# Substitutions in a nanobody designed against a DUF3024 protein

Target, a DUF3024 domain-containing protein from Chloroflexota: MNPTEYLIVIKTTIVANPIIASHQITRQRSSDYDAYIRVIASFIDNSRLEIMEYARITVEDDMELTRYSYHWMDSDNNLLIRWDNAEHYPDLPNFPYHLHDGDEKNVVPGEPMNISRVLDLIAERLEK

Starting binder, a 112-residue nanobody (VHH): EVQLVESGGGLVQAGGSLRLSCVASGITLGSYIMAWYRQPPGNERDWVATIYRGRTNYADSVKGRFTVSRDNAKNTLYLQMNSLEPEDTATYYCWDYRRKIWGQGTLVTVSS

Modelled complex:
């Protein structure tokens, strides 16, 4: 998979997801070596997700998601959860993977994420 | 065991209407995220509509013609299809988004 194909897969995943009511790509770019995309998605409950992904081609000609941020907020723009892998919390278990749960200051250990996994977690929360 | 069973498909002339049903067993639909998909002959499954509590969303191709609803007392999801076009010919599936469960499908054929 090359960087341009990676962007197509991400955009297709967003368009095909049944809980996303609308989306806007606010930035995208690709080269022979990497891809970057930012998307704002609105869900069926009027919550929103700001998506940022940076991925690089590997030596095996596949794509690695190296940096991401998935910022989920309610209709009033209050943080619900943000999943990211920014290297700001080196003392947390499972560094650099973490999330901000309900409050920017409430940082807890996380797992590696991708858009499909985040969308599944959001759907789980919506059915609660 | 969880099952979704669609019914109500058939042959209808263009401009006609059909109502599809999806009866759930082994789960209670309640507030679950449920969707309708369709698979035209020889094509991939396409999203049609989603229902989540009192909110709905539709593919552009069916907006204003199709209405998704549910009856929690009957544990049943519905798709009301009006102003049918030959392009609506497909096998229609209900889908439990979180549990990744498909129904068996019901065939709708729209003739001109």
């Amino acid at each position: 998979m090359n960087p341009t194909e990676y962007l197509i897969v991400i955009k297709t995943t967003i368009v095909a997801n049944p809980i996303i009511a609308s989306h806007q790509i606010t930035r995208q770019r690709s080269s022979d070596y990497d891809a970057y995309i930012r998307v704002i998605a609105s869900f069926i409950d009027n919550s929103r997700l700001e998506i940022m992904e940076y991925a690089r081609i590997t030596v095996e000609d596949d794509m690695e998601l190296t940096r991401y941020s998935y910022h989920w907020m309610d209709s009033d723009n209050n943080l619900l959860i943000r999943w990211d892998n920014a290297e700001h919390y080196p003392d947390l278990p499972n560094f650099p993977y973490h999330l901000h749960d309900g409050d920017e200051k409430n940082v807890v250990p996380g797992e590696p994420m991708n858009i499909s996994r985040v969308l599944d977690l959001i759907a789980e929360r919506l059915e609660k | 065991e969880v099952q979704l069973v669609e019914s109500g498909g058939g042959l209808v002339q263009a401009g006609g209407s059909l109502r599809l049903s999806c009866v759930a067993s082994g789960i209670t639909l309640g507030s679950y995220i449920m969707a309708w998909y369709r698979q035209p002959p020889g094509n991939e499954r396409d999203w049609v509509a989603t229902i989540y509590r009192g909110r709905t969303n539709y593919a552009d191709s069916v907006k204003g013609r199709f209405t998704v609803s549910r009856d929690n007392a009957k544990n049943t999801l519905y798709l009301q299809m009006n102003s049918l076009e030959p392009e609506d010919t497909a096998t229609y599936y209900c889908w439990d988004y979180r549990r990744k469960i498909w129904g068996q499908g019901t065939l709708v054929t729209v003739s001109s």

The site had two parts. Target loops supplied Asn17, Pro18, Ile19, Ile20, Ile44 and Asp45, with Ala21 on an adjoining strand. The C-terminal helix supplied Leu119, Ala123, Leu126 and the acidic Asp120, Glu124 and Glu127, followed by Lys128. In the starting model, the nanobody's CDR2 lay mainly against the loops, CDR1 reached the end of the helix, and CDR3 spanned both parts.

All structures and binding outcomes here were computed, and none was measured. Residues are numbered sequentially along each chain, not by an antibody scheme. Each variant was built on the running best and compared with it.

## 1. R99F

R99F had a negative predicted effect. Arg99 in the binder's CDR3 had formed a salt bridge with target Glu127, and the phenylalanine variant could not be docked with confidence. An uncharged ring cannot pair with a carboxylate in that way, which may explain the loss.

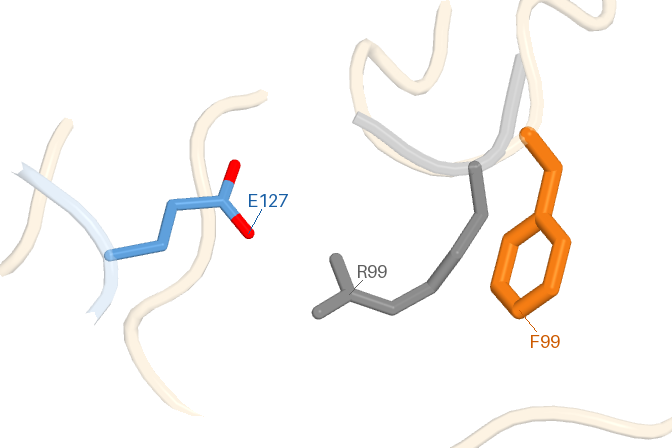
R99F beside target Glu127, with the old side chain gray, the new one orange and target residues blue. Here and below, any dashes link polar atoms that lie close in one sampled model; the text counts only contacts that most of the models share.

## 2. Y97H

Y97H was predicted to be tolerated, but brought no gain and was not kept. Tyr97 in CDR3 had hydrogen-bonded to target Asn17 and rested against Pro18, Ile19 and Ala123. Histidine also offers a flat ring capable of hydrogen bonding, but the variant's placement was too uncertain to show whether it did the same job.

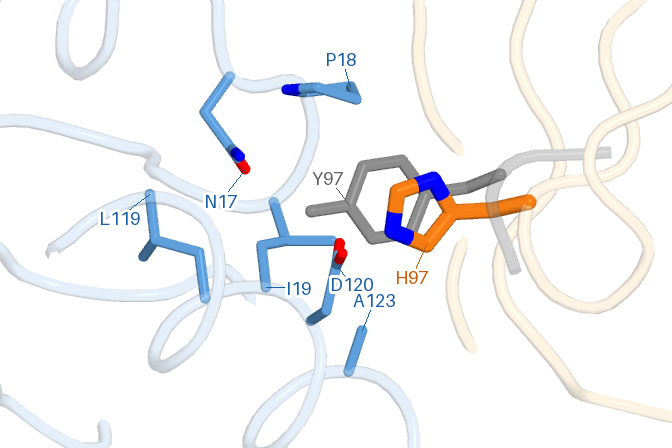
Y97H laid onto the earlier design's pose, near target Asn17, Pro18, Ile19 and Ala123.

## 3. R99E

With R99E, computed binding went down. The substitution replaced the CDR3 partner of target Glu127 with another acid, and no reliable binding mode emerged. Repulsion was possible, but since neutral phenylalanine also did worse, removal of the arginine was the simpler shared explanation.

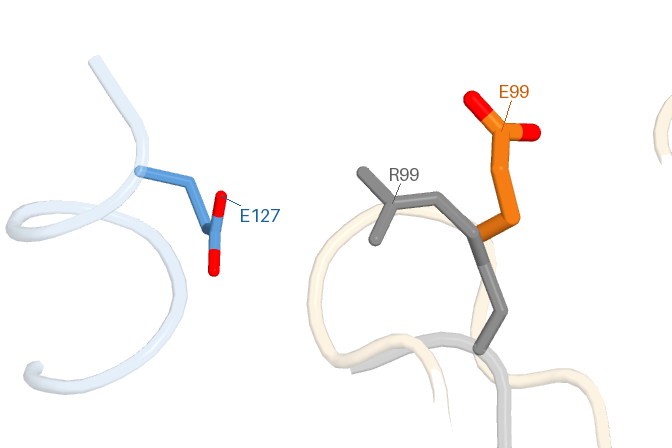
R99E shown with target Glu127.

## 4. Y52R

Y52R was predicted to be damaging. Tyr52 in CDR2 had lain against target Ile44, Asp45 and Leu126 and hydrogen-bonded to the Leu126 backbone. The arginine variant had no well-defined position on the target. A long, charged side chain probably suited the two aliphatic residues poorly, even with Asp45 nearby.

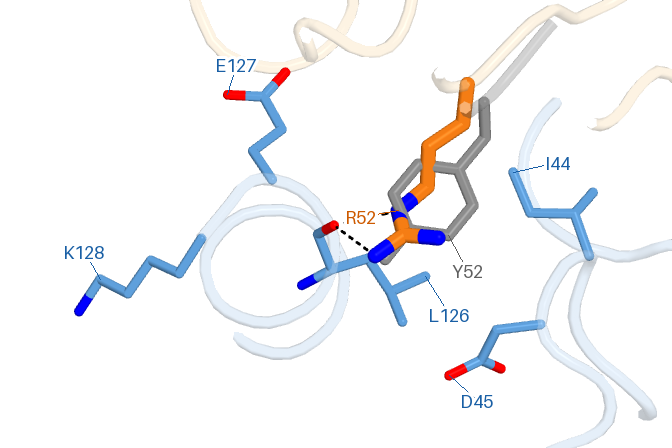
Y52R among target Ile44, Asp45, Leu126, Glu127 and Lys128.

## 5. R55N

R55N gave a predicted gain and became the running best. Arg55 in CDR2 had touched target Ile44 and Asp45, with hydrogen bonds to Asn46 and the Ile44 backbone. Asn55 kept only the packing against Ile44. Elsewhere, binder Ser31 gained a hydrogen bond to the target's Glu127 backbone, while framework Trp47 lost contact with target Pro18.

The shorter side chain may have let the nanobody settle differently toward the helix, although the contacts alone did not account for the gain.

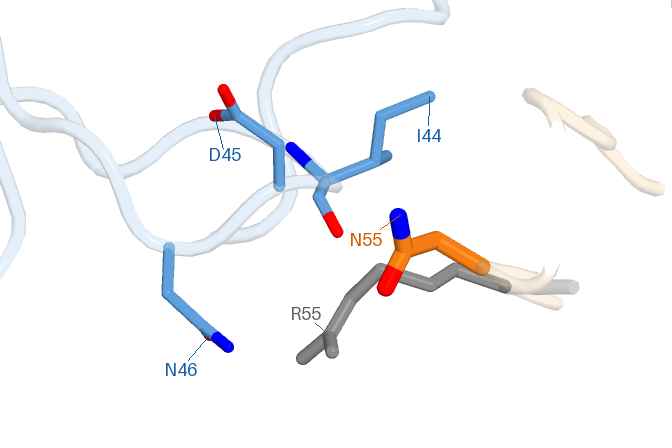
R55N next to target Ile44, Asp45 and Asn46.

## 6. Y52P

Y52P caused a large predicted loss. The CDR2 tyrosine that had reached target Ile44, Asp45 and Leu126 was gone, and the model no longer settled on a credible complex. Proline restricts the main chain and lacks an amide hydrogen, so it may have distorted CDR2 as well as changing the contact surface.

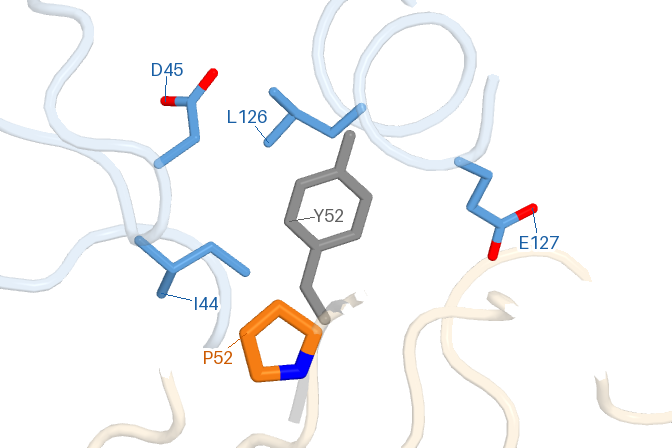
Y52P with target Ile44, Asp45, Leu126 and Glu127.

## 7. W95Y

For W95Y, computed binding fell sharply. In the running best, Trp95 at the base of CDR3 packed against target Pro18, whereas the tyrosine variant could not be placed reliably. Proline rings sit well on aromatic faces, and the broader indole may have covered this one better. It may also have supported the shape of CDR3.

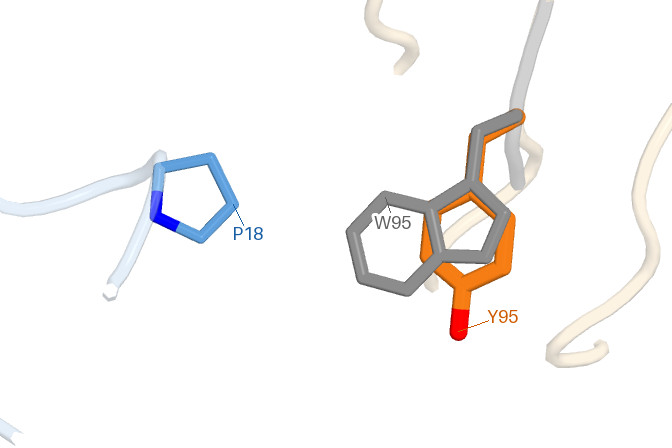
W95Y superposed on the earlier design's pose, beside target Pro18.

## 8. R98K

R98K was predicted to be very damaging. Arg98 in CDR3 had stretched along target Ala123, Glu124 and Glu127, forming a salt bridge with Glu124. Lysine preserved the charge, yet left the docking uncertain. This suggested that arginine's reach, or its flat guanidinium with several hydrogen-bond donors, mattered against the helix.

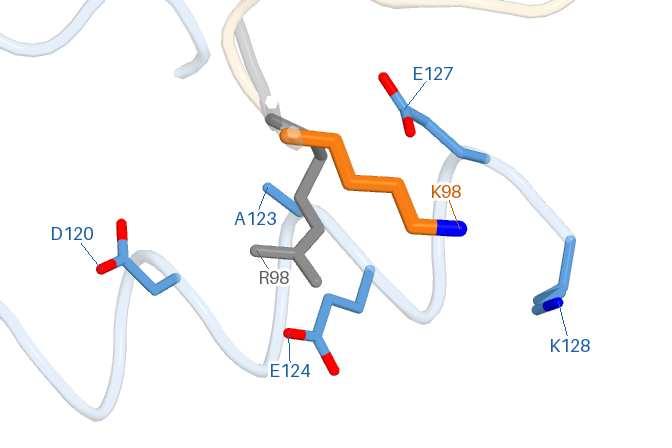
R98K alongside target Asp120, Ala123, Glu124 and Glu127.

## 9. R99S

The predicted effect of R99S was strongly negative. Serine had neither the charge nor the length to reproduce the salt bridge from binder Arg99 to target Glu127, and no convincing arrangement was found. Aromatic, acidic and small polar replacements had all lost ground, consistent with a role for the positive charge. The steeper drop here came against a different running best, so it need not make serine the poorest of them.

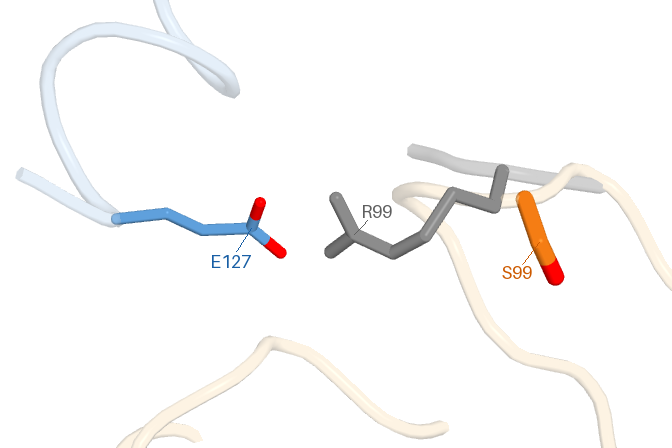
R99S near target Glu127.

## 10. Y32K

Y32K produced a large predicted gain and was carried forward with R55N. Tyr32 in CDR1 had packed against target Glu127, and Lys32 did the same, while binder Trp47 regained its contact with target Pro18. No salt bridge from the lysine was seen. A flexible, positive side chain plausibly complemented the acidic end of the helix better than a ring, though the small change in contacts did not explain the size of the effect.

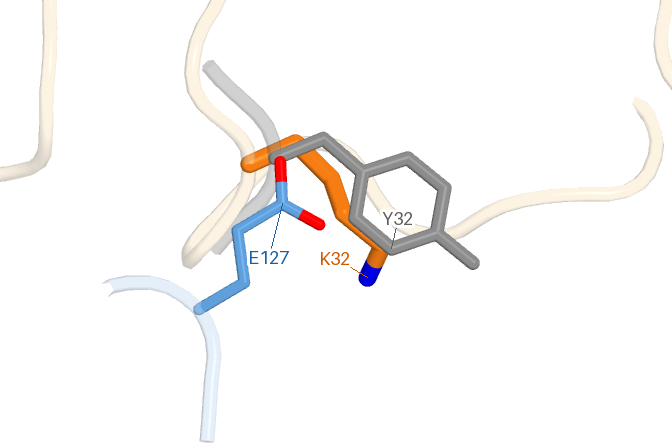
Y32K against target Glu127.

## 11. I33V

I33V sent computed binding down steeply. Ile33 in CDR1 had bridged both parts of the site, touching target Ile19 in the loop and Ala123, Leu126 and Glu127 on the helix, while its backbone hydrogen-bonded to Glu127. The valine variant yielded no dependable model of the complex. Valine is only one carbon smaller, which suggested that this spot needed filling closely.

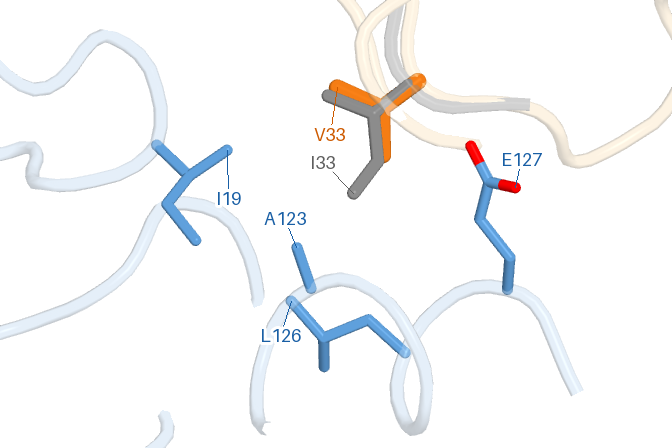
I33V overlaid on the earlier design's pose, with target Ile19, Ala123, Leu126 and Glu127.

## 12. I33R

A large predicted loss followed I33R. Arginine put a long, charged group where the binder's isoleucine had nestled among target Ile19, Ala123 and Leu126, and the nanobody's orientation became uncertain. Having target Glu127 nearby evidently did not compensate. Together with valine, this pointed to a need for nonpolar packing of a particular size.

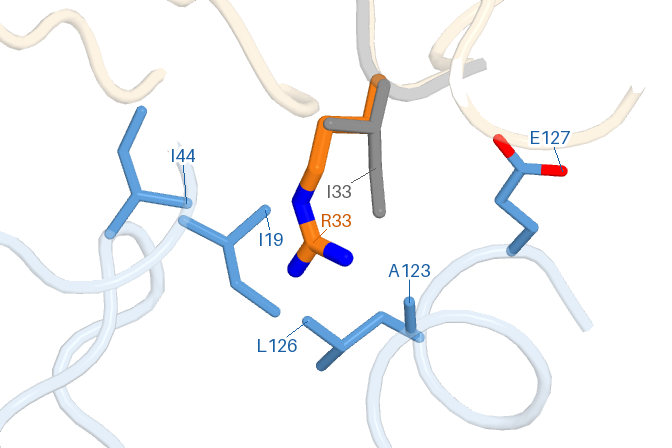
I33R laid onto the earlier design's pose, amid target Ile19, Ile44, Ala123, Leu126 and Glu127.

## 13. Y52V

Y52V was predicted to be advantageous and joined Y32K/R55N in the running best. Val52 kept the tyrosine's packing against target Ile44 and Leu126, but gave up the Asp45 contact and the hydrogen bond to the Leu126 backbone. Binder Arg53 gained a hydrogen bond to the target's Glu127 backbone. Meanwhile, binder Ile33 lost touch with target Leu126, and the salt bridges from binder Arg98 and Lys100 to target Glu124 and Asp120, respectively, disappeared.

A compact, branched hydrocarbon may have fitted the aliphatic patch more snugly, without arginine's charge or proline's backbone constraint.

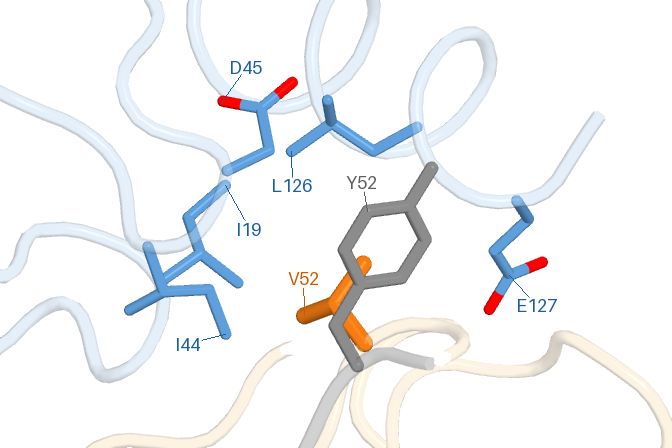
Y52V with target Ile19, Ile44, Asp45, Leu126 and Glu127.

## 14. R53K

R53K left computed binding about level, and the arginine was retained. Arg53 in CDR2 had hydrogen-bonded to the backbone of target Glu127 and Lys128. Lys53 bonded instead to the backbone of Leu126 and Lys128, and lay against Glu127 and Lys128. The end of a helix exposes carbonyl oxygens, and either long, basic donor seemed able to find partners there.

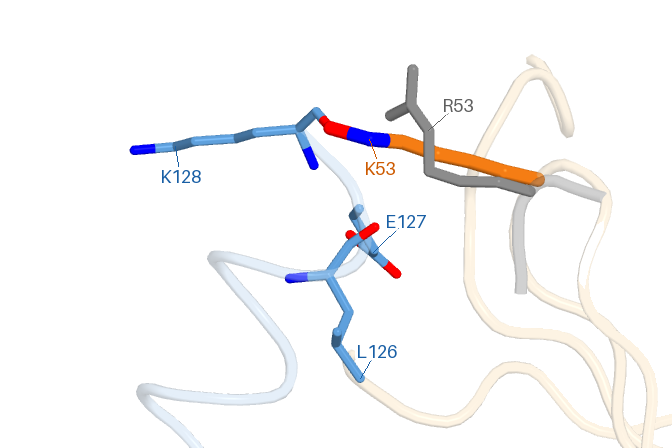
R53K near target Leu126, Glu127 and Lys128.

## 15. I51V

The predicted effect of I51V was neutral, so the running best stood. Ile51 in CDR2 had only grazed target Ile44, and Val51 made no persistent contact with the target. Binder Arg53 also lost its hydrogen bond to the target's Glu127 backbone, at no evident cost. Trimming an isoleucine probably mattered little here because, unlike at position 33, it had covered almost none of the site.

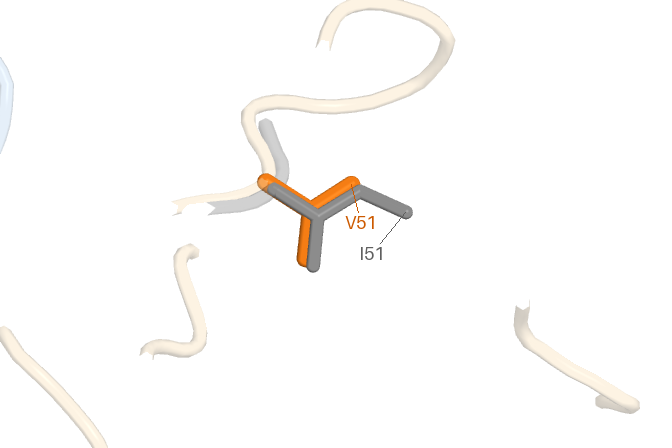
T‍he I51V substitution, with no target residue close enough to be drawn.

## 16. T50N

T50N was predicted to weaken binding greatly. Thr50 in CDR2 had hydrogen-bonded to the backbone of target Pro18 while packing against Pro18 and Ile44. With asparagine, the complex could not be modelled with confidence. The amide can donate hydrogen bonds, but it reaches farther and lacks threonine's methyl group, so it probably could not serve the polar and nonpolar roles together.

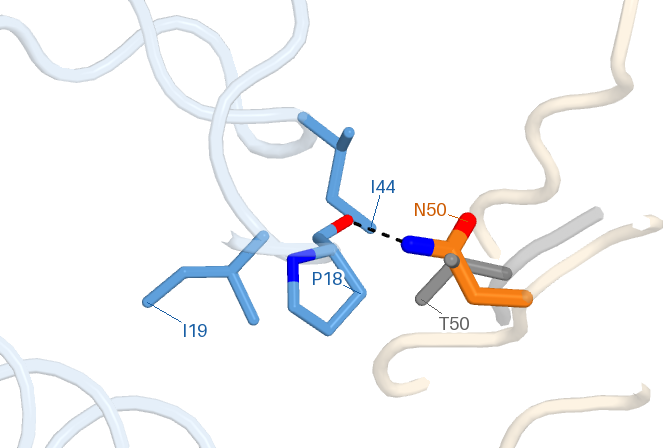
T50N beside target Pro18, Ile19 and Ile44.

## 17. N57R

N57R made no appreciable difference to computed binding and was set aside. Asn57 in CDR2 had rested on target Ala21 and Ile44, and Arg57 touched the same residues. Binder Arg53 again lost its bond to the target's Glu127 backbone. The position appeared to have room for a longer side chain, but the added charge found no partner.

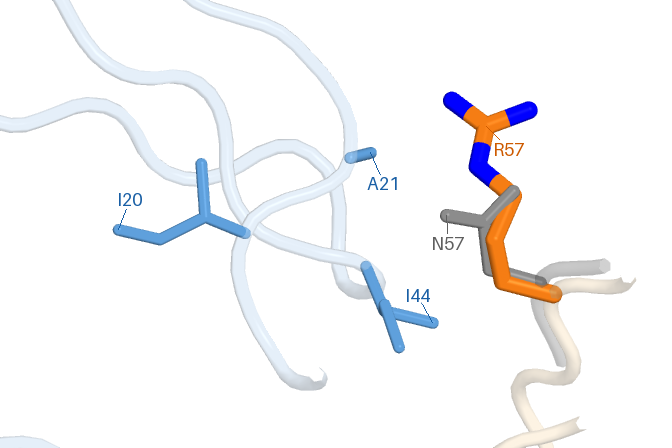
N57R near target Ile20, Ala21 and Ile44.

## 18. Y97F

Y97F led to a predicted loss. Tyr97 in CDR3 had hydrogen-bonded to target Asn17 and packed against Asn17, Pro18, Ile19 and Ala123. Phe97 stayed against Asn17, Pro18 and Ala123, but lost both the hydrogen bond and the Ile19 contact. The hydroxyl therefore seemed useful. A preference for a ring with a polar group would also fit the tolerance of histidine, although that was seen in the starting design and without a trustworthy structure.

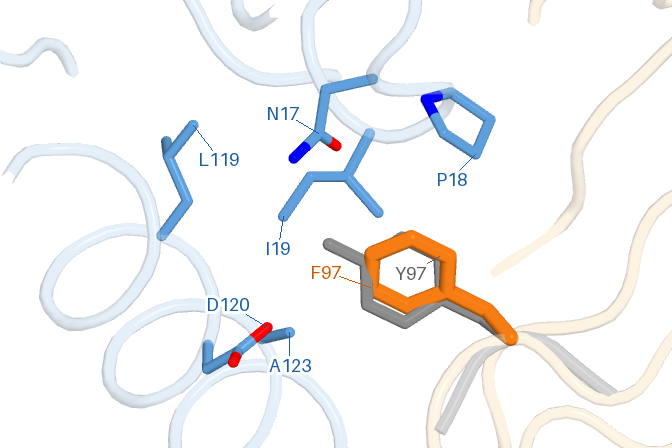
Y97F with target Asn17, Pro18, Ile19 and Ala123.

## The resulting design

The best design overall carried Y32K/Y52V/R55N. Its predicted binding was far better than that of the starting nanobody, and its modelled interface was moderately confident.

Final sequence: EVQLVESGGGLVQAGGSLRLSCVASGITLGSKIMAWYRQPPGNERDWVATIVRGNTNYADSVKGRFTVSRDNAKNTLYLQMNSLEPEDTATYYCWDYRRKIWGQGTLVTVSS

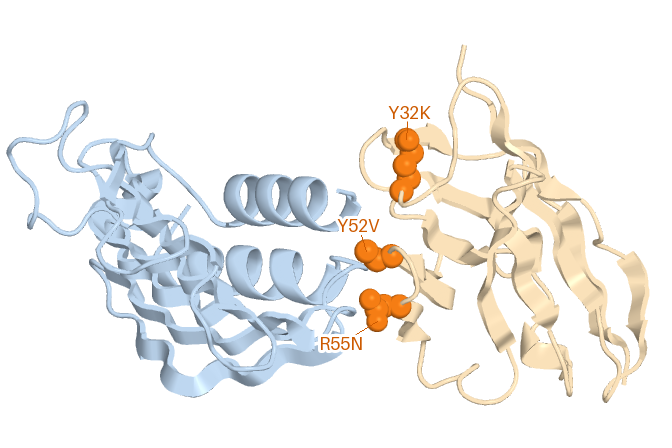
The whole final complex, with the target pale blue, the binder pale orange and the side chains changed by Y32K/Y52V/R55N as orange spheres.

## What this target wants from a binder

The predictions favored closely fitted side chains over the target's nonpolar patch of Pro18, Ile19, Ile44, Ala123 and Leu126. On the binder, that meant isoleucine at 33, a compact valine at 52 and the broad tryptophan ring at 95. Thr50 and Tyr97 combined packing with hydrogen bonds, to the target's Pro18 backbone and to Asn17, respectively.

Around target Glu127 and the end of the helix, the predictions favored basic residues and hydrogen-bond donors. Binder position 32 preferred lysine to tyrosine, 53 accepted arginine or lysine, and 98 preferred arginine, which in the final model paired with target Glu127. Arg99 outperformed every replacement tried, though its own salt bridge was absent from the final model. Elsewhere in CDR2, asparagine was favored over arginine at 55, while 51 and 57 tolerated the substitutions tried.

The changes to avoid, by these predictions, were arginine at binder positions 33 or 52, proline at 52, and loss of the charge at 99. Apparently mild substitutions were also risky at the main contacts: I33V, T50N, W95Y, Y97F and R98K all lowered computed binding.